Side-chain replacements in a minibinder against a CC-NBS-LRR resistance protein

The target, a CC-NBS-LRR resistance protein of the IRL clade, or possibly one domain of it: MKELNYTAILNIFLILIRLAKQVLKKNLNSLRNRFKGCAYNLLAELLKFLETHSVLDVLGSCHSEFVELLLDARNFGFDKDWLDSVERRAMFPDIQISQDAMQTLLDSKQQVTKEVEVLHLKIEILSQHVEDLKHQLTCSKAVLKNIIQQEAVLSALIGY

The starting binder, 64 residues long: NNLLSSSGMRKMLMRLATILVSLAVETGAKILKMNKGKDPELSRKVRRMTSELVSEYIEVKAAQ

Co-folded model of the target and the binder:
Amino acid sequence: MKELNYTAILNIFLILIRLAKQVLKKNLNSLRNRFKGCAYNLLAELLKFLETHSVLDVLGSCHSEFVELLLDARNFGFDKDWLDSVERRAMFPDIQISQDAMQTLLDSKQQVTKEVEVLHLKIEILSQHVEDLKHQLTCSKAVLKNIIQQEAVLSALIGY
Amino acid sequence: NNLLSSSGMRKMLMRLATILVSLAVETGAKILKMNKGKDPELSRKVRRMTSELVSEYIEVKAAQ
Repeated sequence: MKELNYTAILNIFLILIRLAKQVLKKNLNSLRNRFKGCAYNLLAELLKFLETHSVLDVLGSCHSEFVELLLDARNFGFDKDWLDSVERRAMFPDIQISQDAMQTLLDSKQQVTKEVEVLHLKIEILSQHVEDLKHQLTCSKAVLKNIIQQEAVLSALIGY
Repeated sequence: NNLLSSSGMRKMLMRLATILVSLAVETGAKILKMNKGKDPELSRKVRRMTSELVSEYIEVKAAQ
């Protein structure tokens, strides 16, 4: 079935949506959040994981680590039925990413990576131009100051 | 800042929410790109869920 090409990405999308909503709900009740030390450590671990991994990492090489972190997140008060569904899918790794869908994602990643690299180079070049202009401005200001000083001296000499 | 302080926990939850919302939006955008010209109902559902999440995030952030 052709829609199976997107099953893993759609599952990750739904997990992220549900997880974000639960975290937003807990933040809204933050004045009375009662977290145990182990729950706080798990939140920090999840934050560190998400700060260091891309969506493609989660879909590929880091998928099992991400699912494991979600299952440990039961102390966040996430929907039990949802967590049971995630656990069930993780035990049966039949998420069907066809070779075609994976290749399309990898091609897209490569294209965006190249675009990021080009933009970094453009920013570096423009930054060098900005520094050159700042230097030119500094030099022009010094010349102008000198002319103003010469004008003041000449005016004082002629002022009669 | 204490790991157990309610102010530190609230900041951690907000930072986590920001990252999760960003990843959800990114993943949704990838689905829309992959689904272009295919299943318009899937695209509509993804857009709706993403828009609802972003609206919810903005409200919580404004309440901080």

The site is a largely nonpolar helical surface running from the target's Tyr6 to about Val55, with a loop that contributes Phe35. The binder lays two helices against it. All structures and effects on binding described here are estimates from structure prediction, not measurements. Each mutant is made from, and compared with, the best design so far, called the reference.

1. Ile31Arg alters a residue in the binder's first helix that rests against the target's Ile9, Leu10 and Phe13. The mutant is predicted to bind far worse than the reference. No reliable bound arrangement emerges, probably because a charged group is costly to bury among these nonpolar side chains.

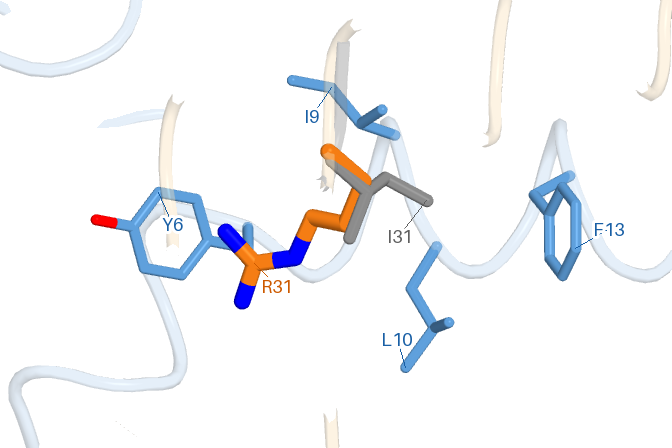
Ile31Arg laid onto the reference pose near target Tyr6, Ile9, Leu10 and Phe13, with the old side chain gray, the new one orange and target residues blue. In every panel, a dashed line is a polar contact in that particular model; the discussion ignores those that don't recur across predictions.

2. Gly28Asn adds a side chain where the first helix only grazes the target's Phe13. The prediction points to a large loss of affinity. The mutant cannot be placed on the target with confidence, which suggests that there is little room here for a larger, polar residue.

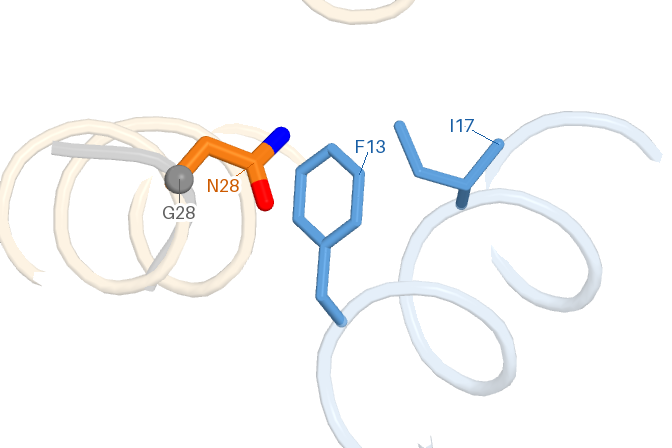
Gly28Asn laid onto the reference pose, with target Phe13 and Ile17.

3. Leu20Ile and Val46Leu are made together. Leu20, in the first helix, touches the target's Leu19, Ala20, Val23 and Leu50; Val46, in the second, touches its Phe13. Predicted affinity goes down. Ile20 gains target Leu16 but loses Val23 and Leu50, Leu46 keeps Phe13, and binder Leu42 leaves target Leu10. Isoleucine branches nearer the backbone and may fit less well, but either replacement could be responsible.

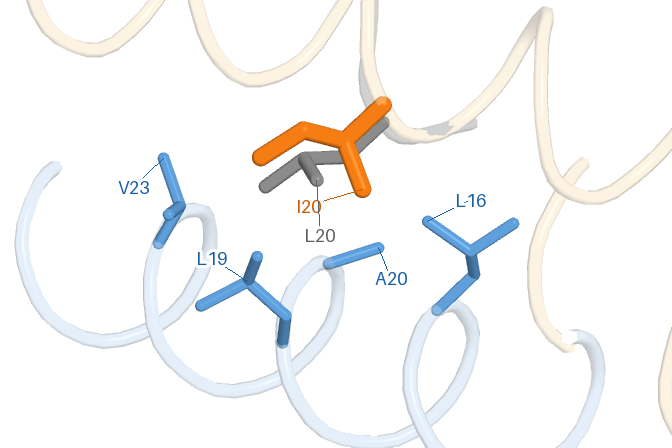
Leu20Ile, with the old binder laid onto the new pose, beside target Leu16, Leu19, Ala20 and Val23.

4. Leu13Asn and Ile19Leu both lie in the first helix. Leu13 meets the target's Val23, Lys26, Asn27 and Leu43, and Ile19 its Leu47, Leu50 and Glu51. With both in the sequence, affinity is expected to be lower. The binder shifts: Asn13 keeps only target Asn27, now with a hydrogen bond, and Leu19 has no lasting contact. The new bond apparently cannot repay the lost nonpolar packing, though the two effects cannot be separated.

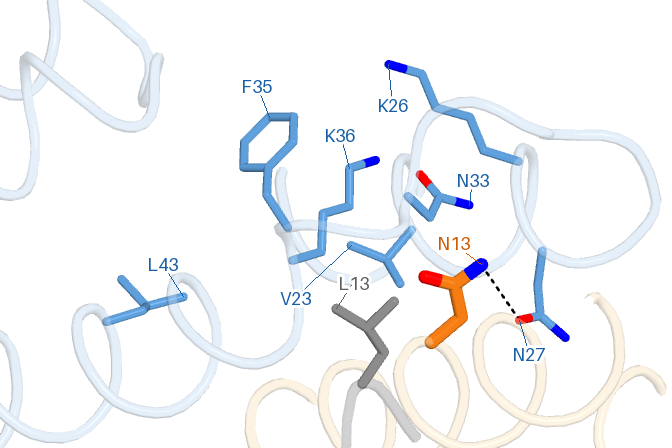
Leu13Asn among target residues including Val23, Lys26, Asn27 and Leu43.

5. Ile31Tyr returns to the binder position beside the target's Ile9, Leu10 and Phe13. In the model, this form performs better than the reference. Tyr31 keeps Ile9 and Leu10 and exchanges Phe13 for the target's Tyr6, while binder Thr27 gains target Ile12. Unlike arginine, tyrosine offers a broad, uncharged ring, which plausibly suits this patch. The mutant becomes the reference.

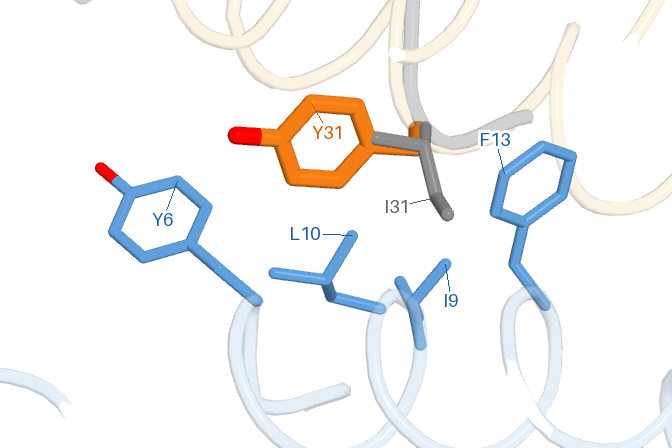
Ile31Tyr with target Tyr6, Ile9, Leu10 and Phe13.

6. Leu13Thr shortens a binder side chain that, in this reference, reaches the target's Val23, Lys26, Asn27, Leu43 and Phe76. Predicted binding is far weaker. Thr13 retains only Val23, the binder moves, and its Met9 loses target Phe35, Tyr40 and Leu43. Like asparagine, threonine is probably too small and polar to fill the space that leucine occupies.

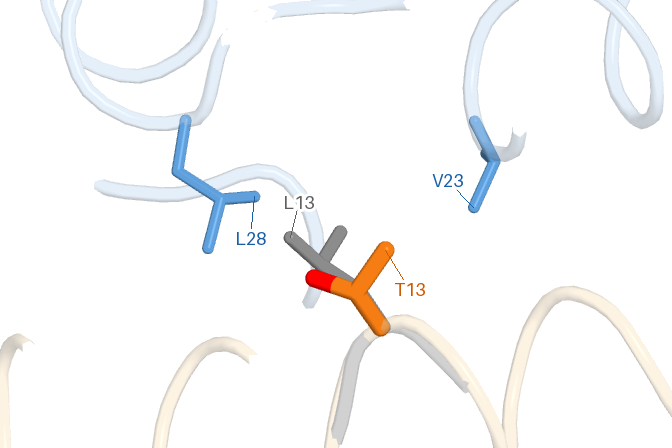
Leu13Thr, with the old binder laid onto the new pose, beside target Val23 and Leu28.

7. Lys30Met and Val46Met place a methionine in each helix. Lys30 lies against the target's Ile9, and Val46 against its Phe13. The calculation indicates a gain in affinity. Met46 spans target Leu10 and Phe13, Met30 turns to target Leu105 and Ser108, and binder Met34 regains a backbone hydrogen bond to target Tyr6. Flexible nonpolar chains may fill the interface better, although neither can be credited alone. Both join Tyr31 in the reference.

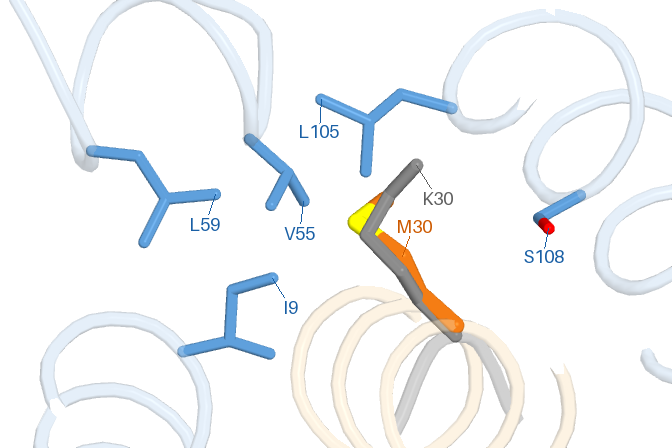
Lys30Met, with the old binder laid onto the new pose, among target residues including Ile9, Leu105 and Ser108.

8. Ser22Arg enlarges a first-helix residue that just brushes the target's Val116. Predicted affinity falls sharply. Arg22 lies against Val116, but binder Glu26 loses target Val55 and binder Ser6 loses target Leu31. A long, charged side chain beside a valine may disturb the fit more than its added contact is worth.

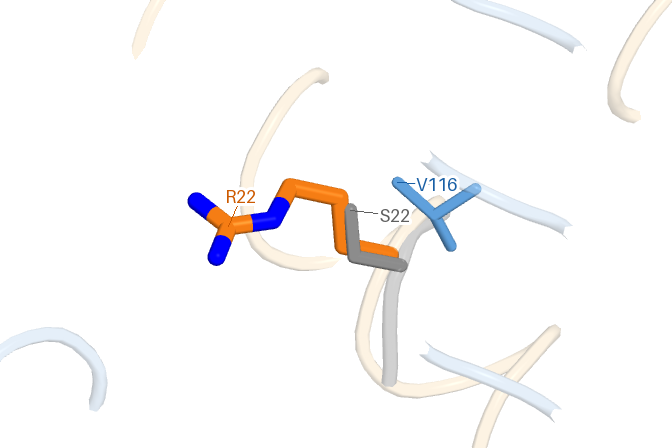
Ser22Arg beside target Val116.

9. Thr18Leu changes a first-helix residue with no persistent target contact. Once it is in the sequence, affinity is expected to be much lower. Leu18 finds no partner either. Binder Leu13 loses target Lys26 while binder Leu23 gains target Leu50, but such small rearrangements do not explain so large an effect.

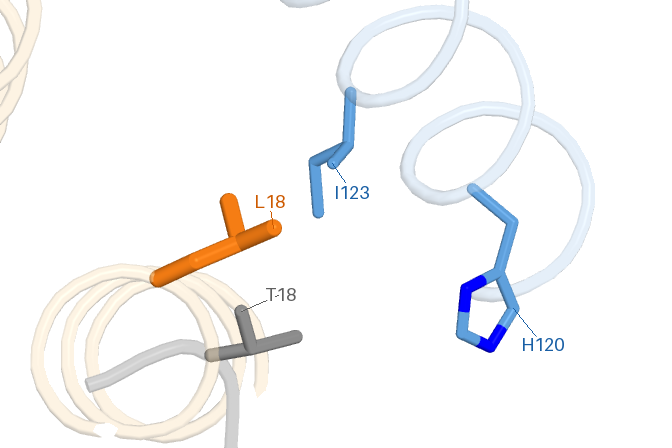
Thr18Leu with target His120 and Ile123.

10. Met9Asp alters a residue early in the first helix that nestles against the target's Phe35, Tyr40 and Leu43, with a backbone hydrogen bond to Tyr40. This form is modelled to perform far worse than the reference. Asp9 holds none of these contacts. A short, charged side chain is presumably a poor substitute for methionine in an aromatic and aliphatic pocket.

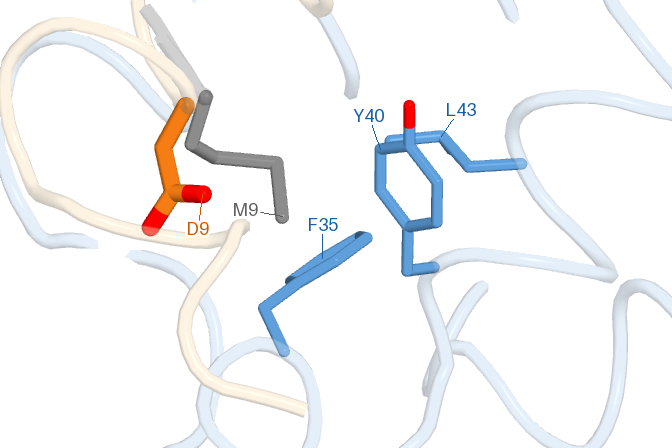
Met9Asp with target Phe35, Tyr40 and Leu43.

11. Lys45Ala trims a second-helix residue that has no regular contact with the target. Binding is predicted to be better than that of the reference. Ala45 also stays clear of the target, but the binder shifts and its Leu23 gains target Leu50. Alanine favors helices, so the benefit may be indirect; the contacts do not settle the cause. Ala45 is carried forward in the new reference.

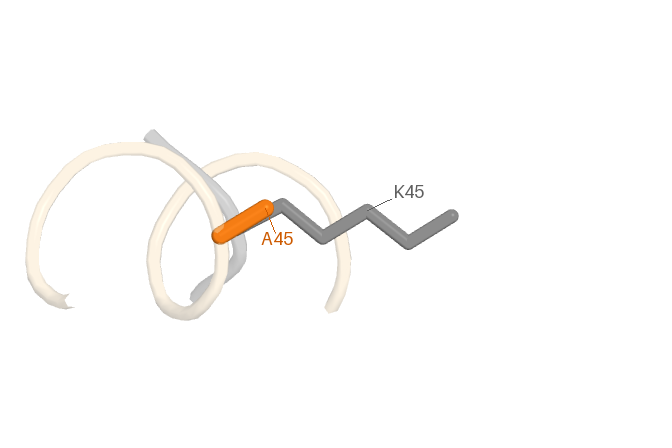
Lys45Ala, with no target residue close enough to be drawn.

12. Thr27Ile changes a first-helix residue that sits against the target's Ile9, Ile12 and Phe13. The prediction signals a large loss of affinity. Ile27 keeps Phe13 but trades Ile9 and Ile12 for target Val55 and Leu59, and binder Leu23 loses target Leu50 as the pose changes. Even in nonpolar surroundings, a little extra bulk seems able to push the helix out of place.

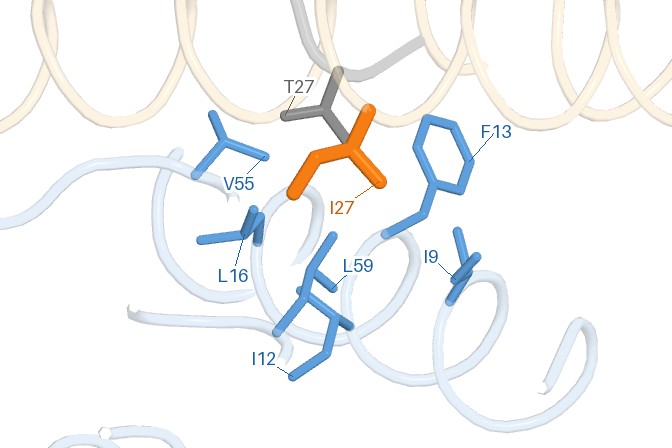
Thr27Ile with target Ile9, Ile12, Phe13, Leu16, Val55 and Leu59.

13. Met12Tyr and Arg15Phe put aromatic rings on successive turns of the first helix. Met12 touches the target's Tyr40, Leu43 and Ala44; Arg15 lies along its Leu47 and forms a salt bridge with its Glu51. Predicted affinity drops steeply. Neither ring keeps a stable contact, the binder moves, and its Met9 leaves its pocket. The cause could be the rigid rings, the missing salt bridge or both.

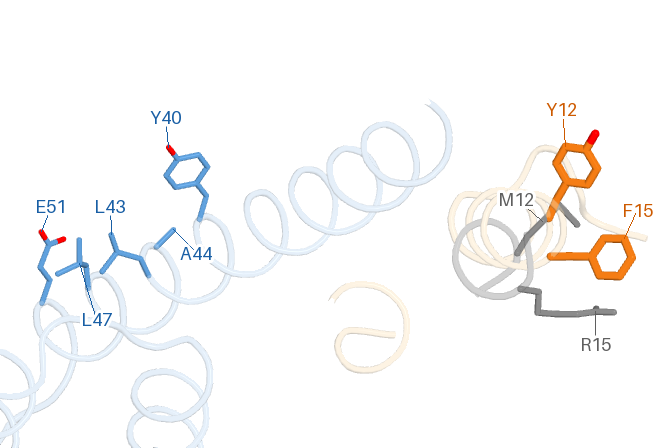
Met12Tyr and Arg15Phe with target Tyr40, Leu43, Ala44, Leu47 and Glu51.

14. Ala62Arg lies near the end of the second helix, where alanine makes no sustained target contact. Affinity is expected to be essentially unchanged. Arg62 makes none either, and probably remains in solvent, where charge is easily accommodated. The reference keeps Ala62.

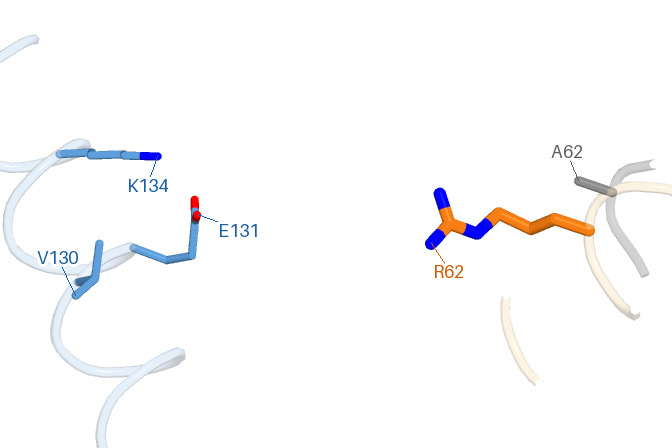
Ala62Arg with target Val130, Glu131 and Lys134.

15. Lys61Ile changes the adjacent binder residue, which also lacks a lasting target contact. In the model, this form performs worse than the reference. Ile61 only skims the target's Ser127. It may be that a β-branched, nonpolar residue suits this helical position less well than lysine, but the contacts offer little explanation.

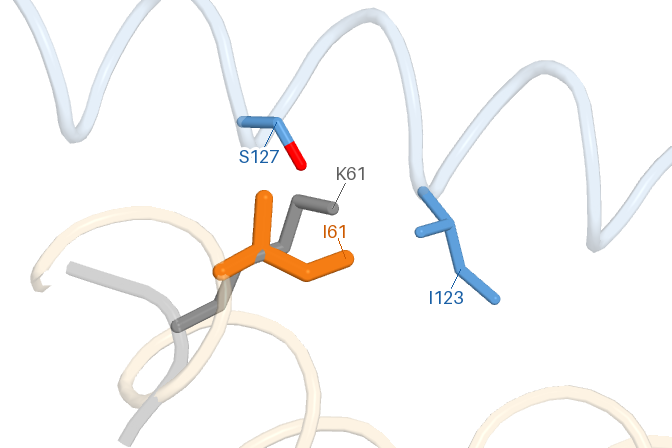
Lys61Ile with target Ile123 and Ser127.

16. Ser22Leu and Met30Trp enlarge two first-helix residues. In the current reference, Ser22 has no consistent target contact and Met30 touches the target's Ile9. Binding is predicted to be far poorer. Leu22 reaches target Leu105 and Lys109, and Trp30 adds target Leu4, but the binder shifts and its Met9 loses target Phe35 and Leu43. Added bulk at either position could be displacing the helix.

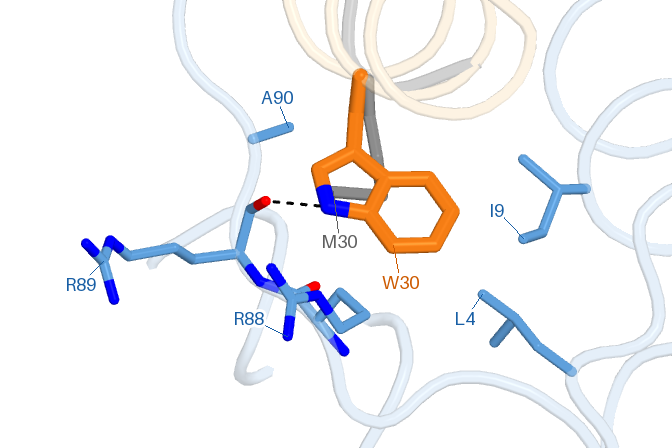
Met30Trp, with the old binder laid onto the new pose, among target residues including Leu4 and Ile9.

17. Ser22Asn makes a modest change at the same binder serine, which stands free of the target. The prediction indicates little or no effect on affinity. The pose shifts, but Asn22 gains no lasting contact. Set beside the arginine and leucine mutants, this suggests that a small polar residue is tolerated here. The reference keeps Ser22.

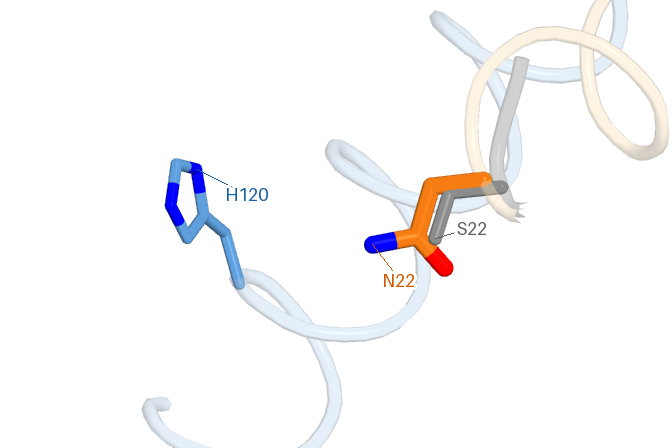
Ser22Asn beside target His120.

The best design is mutant 11, which carries Lys30Met, Ile31Tyr, Lys45Ala and Val46Met. It is predicted to bind far better than the starting binder, and its interface is modelled with confidence.

Its sequence: NNLLSSSGMRKMLMRLATILVSLAVETGAMYLKMNKGKDPELSRAMRRMTSELVSEYIEVKAAQ

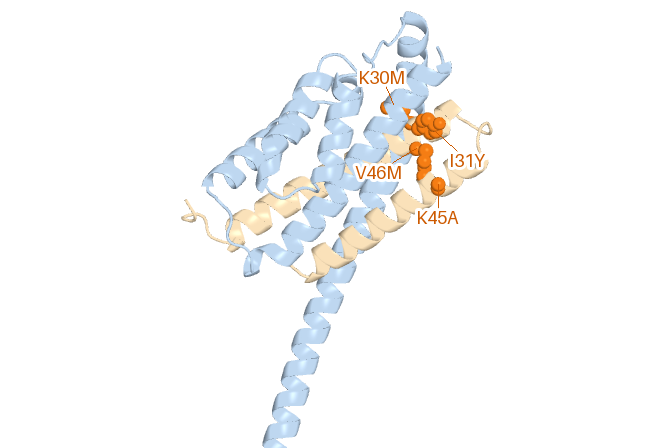
The final complex, with the target pale blue, the binder pale orange and the side chains that differ from the start as orange spheres.

The predictions favor a continuous nonpolar face, closely matched in size to the target. At one end, binder Met9, Met12 and Leu13 cover the target's Phe35, Tyr40, Leu43 and Val23, with Arg15 nearby pairing with target Glu51. In the middle, binder Leu16, Ile19, Leu20 and Leu23 continue the packing toward target Leu47 and Leu50. At the other end, the target's Tyr6, Ile9, Leu10 and Phe13 are best served by an uncharged ring at binder position 31, methionines at 30 and 46 (tested only as a pair), and compact residues at 27 and 28. The second helix also supplies Met49 and Leu53 against target Ile17, and Glu56 opposite target Lys21, though these remain untested.

The predictions disfavor charge at binder positions 9 and 31, small polar residues at 13, extra bulk at 27 and 28, long side chains at 22, and paired aromatic rings at 12 and 15. Away from the interface, they favor alanine at 45, and threonine at 18 and lysine at 61 over the nonpolar residues tried. A new contact is of little use if making it dislodges the rest of the helix.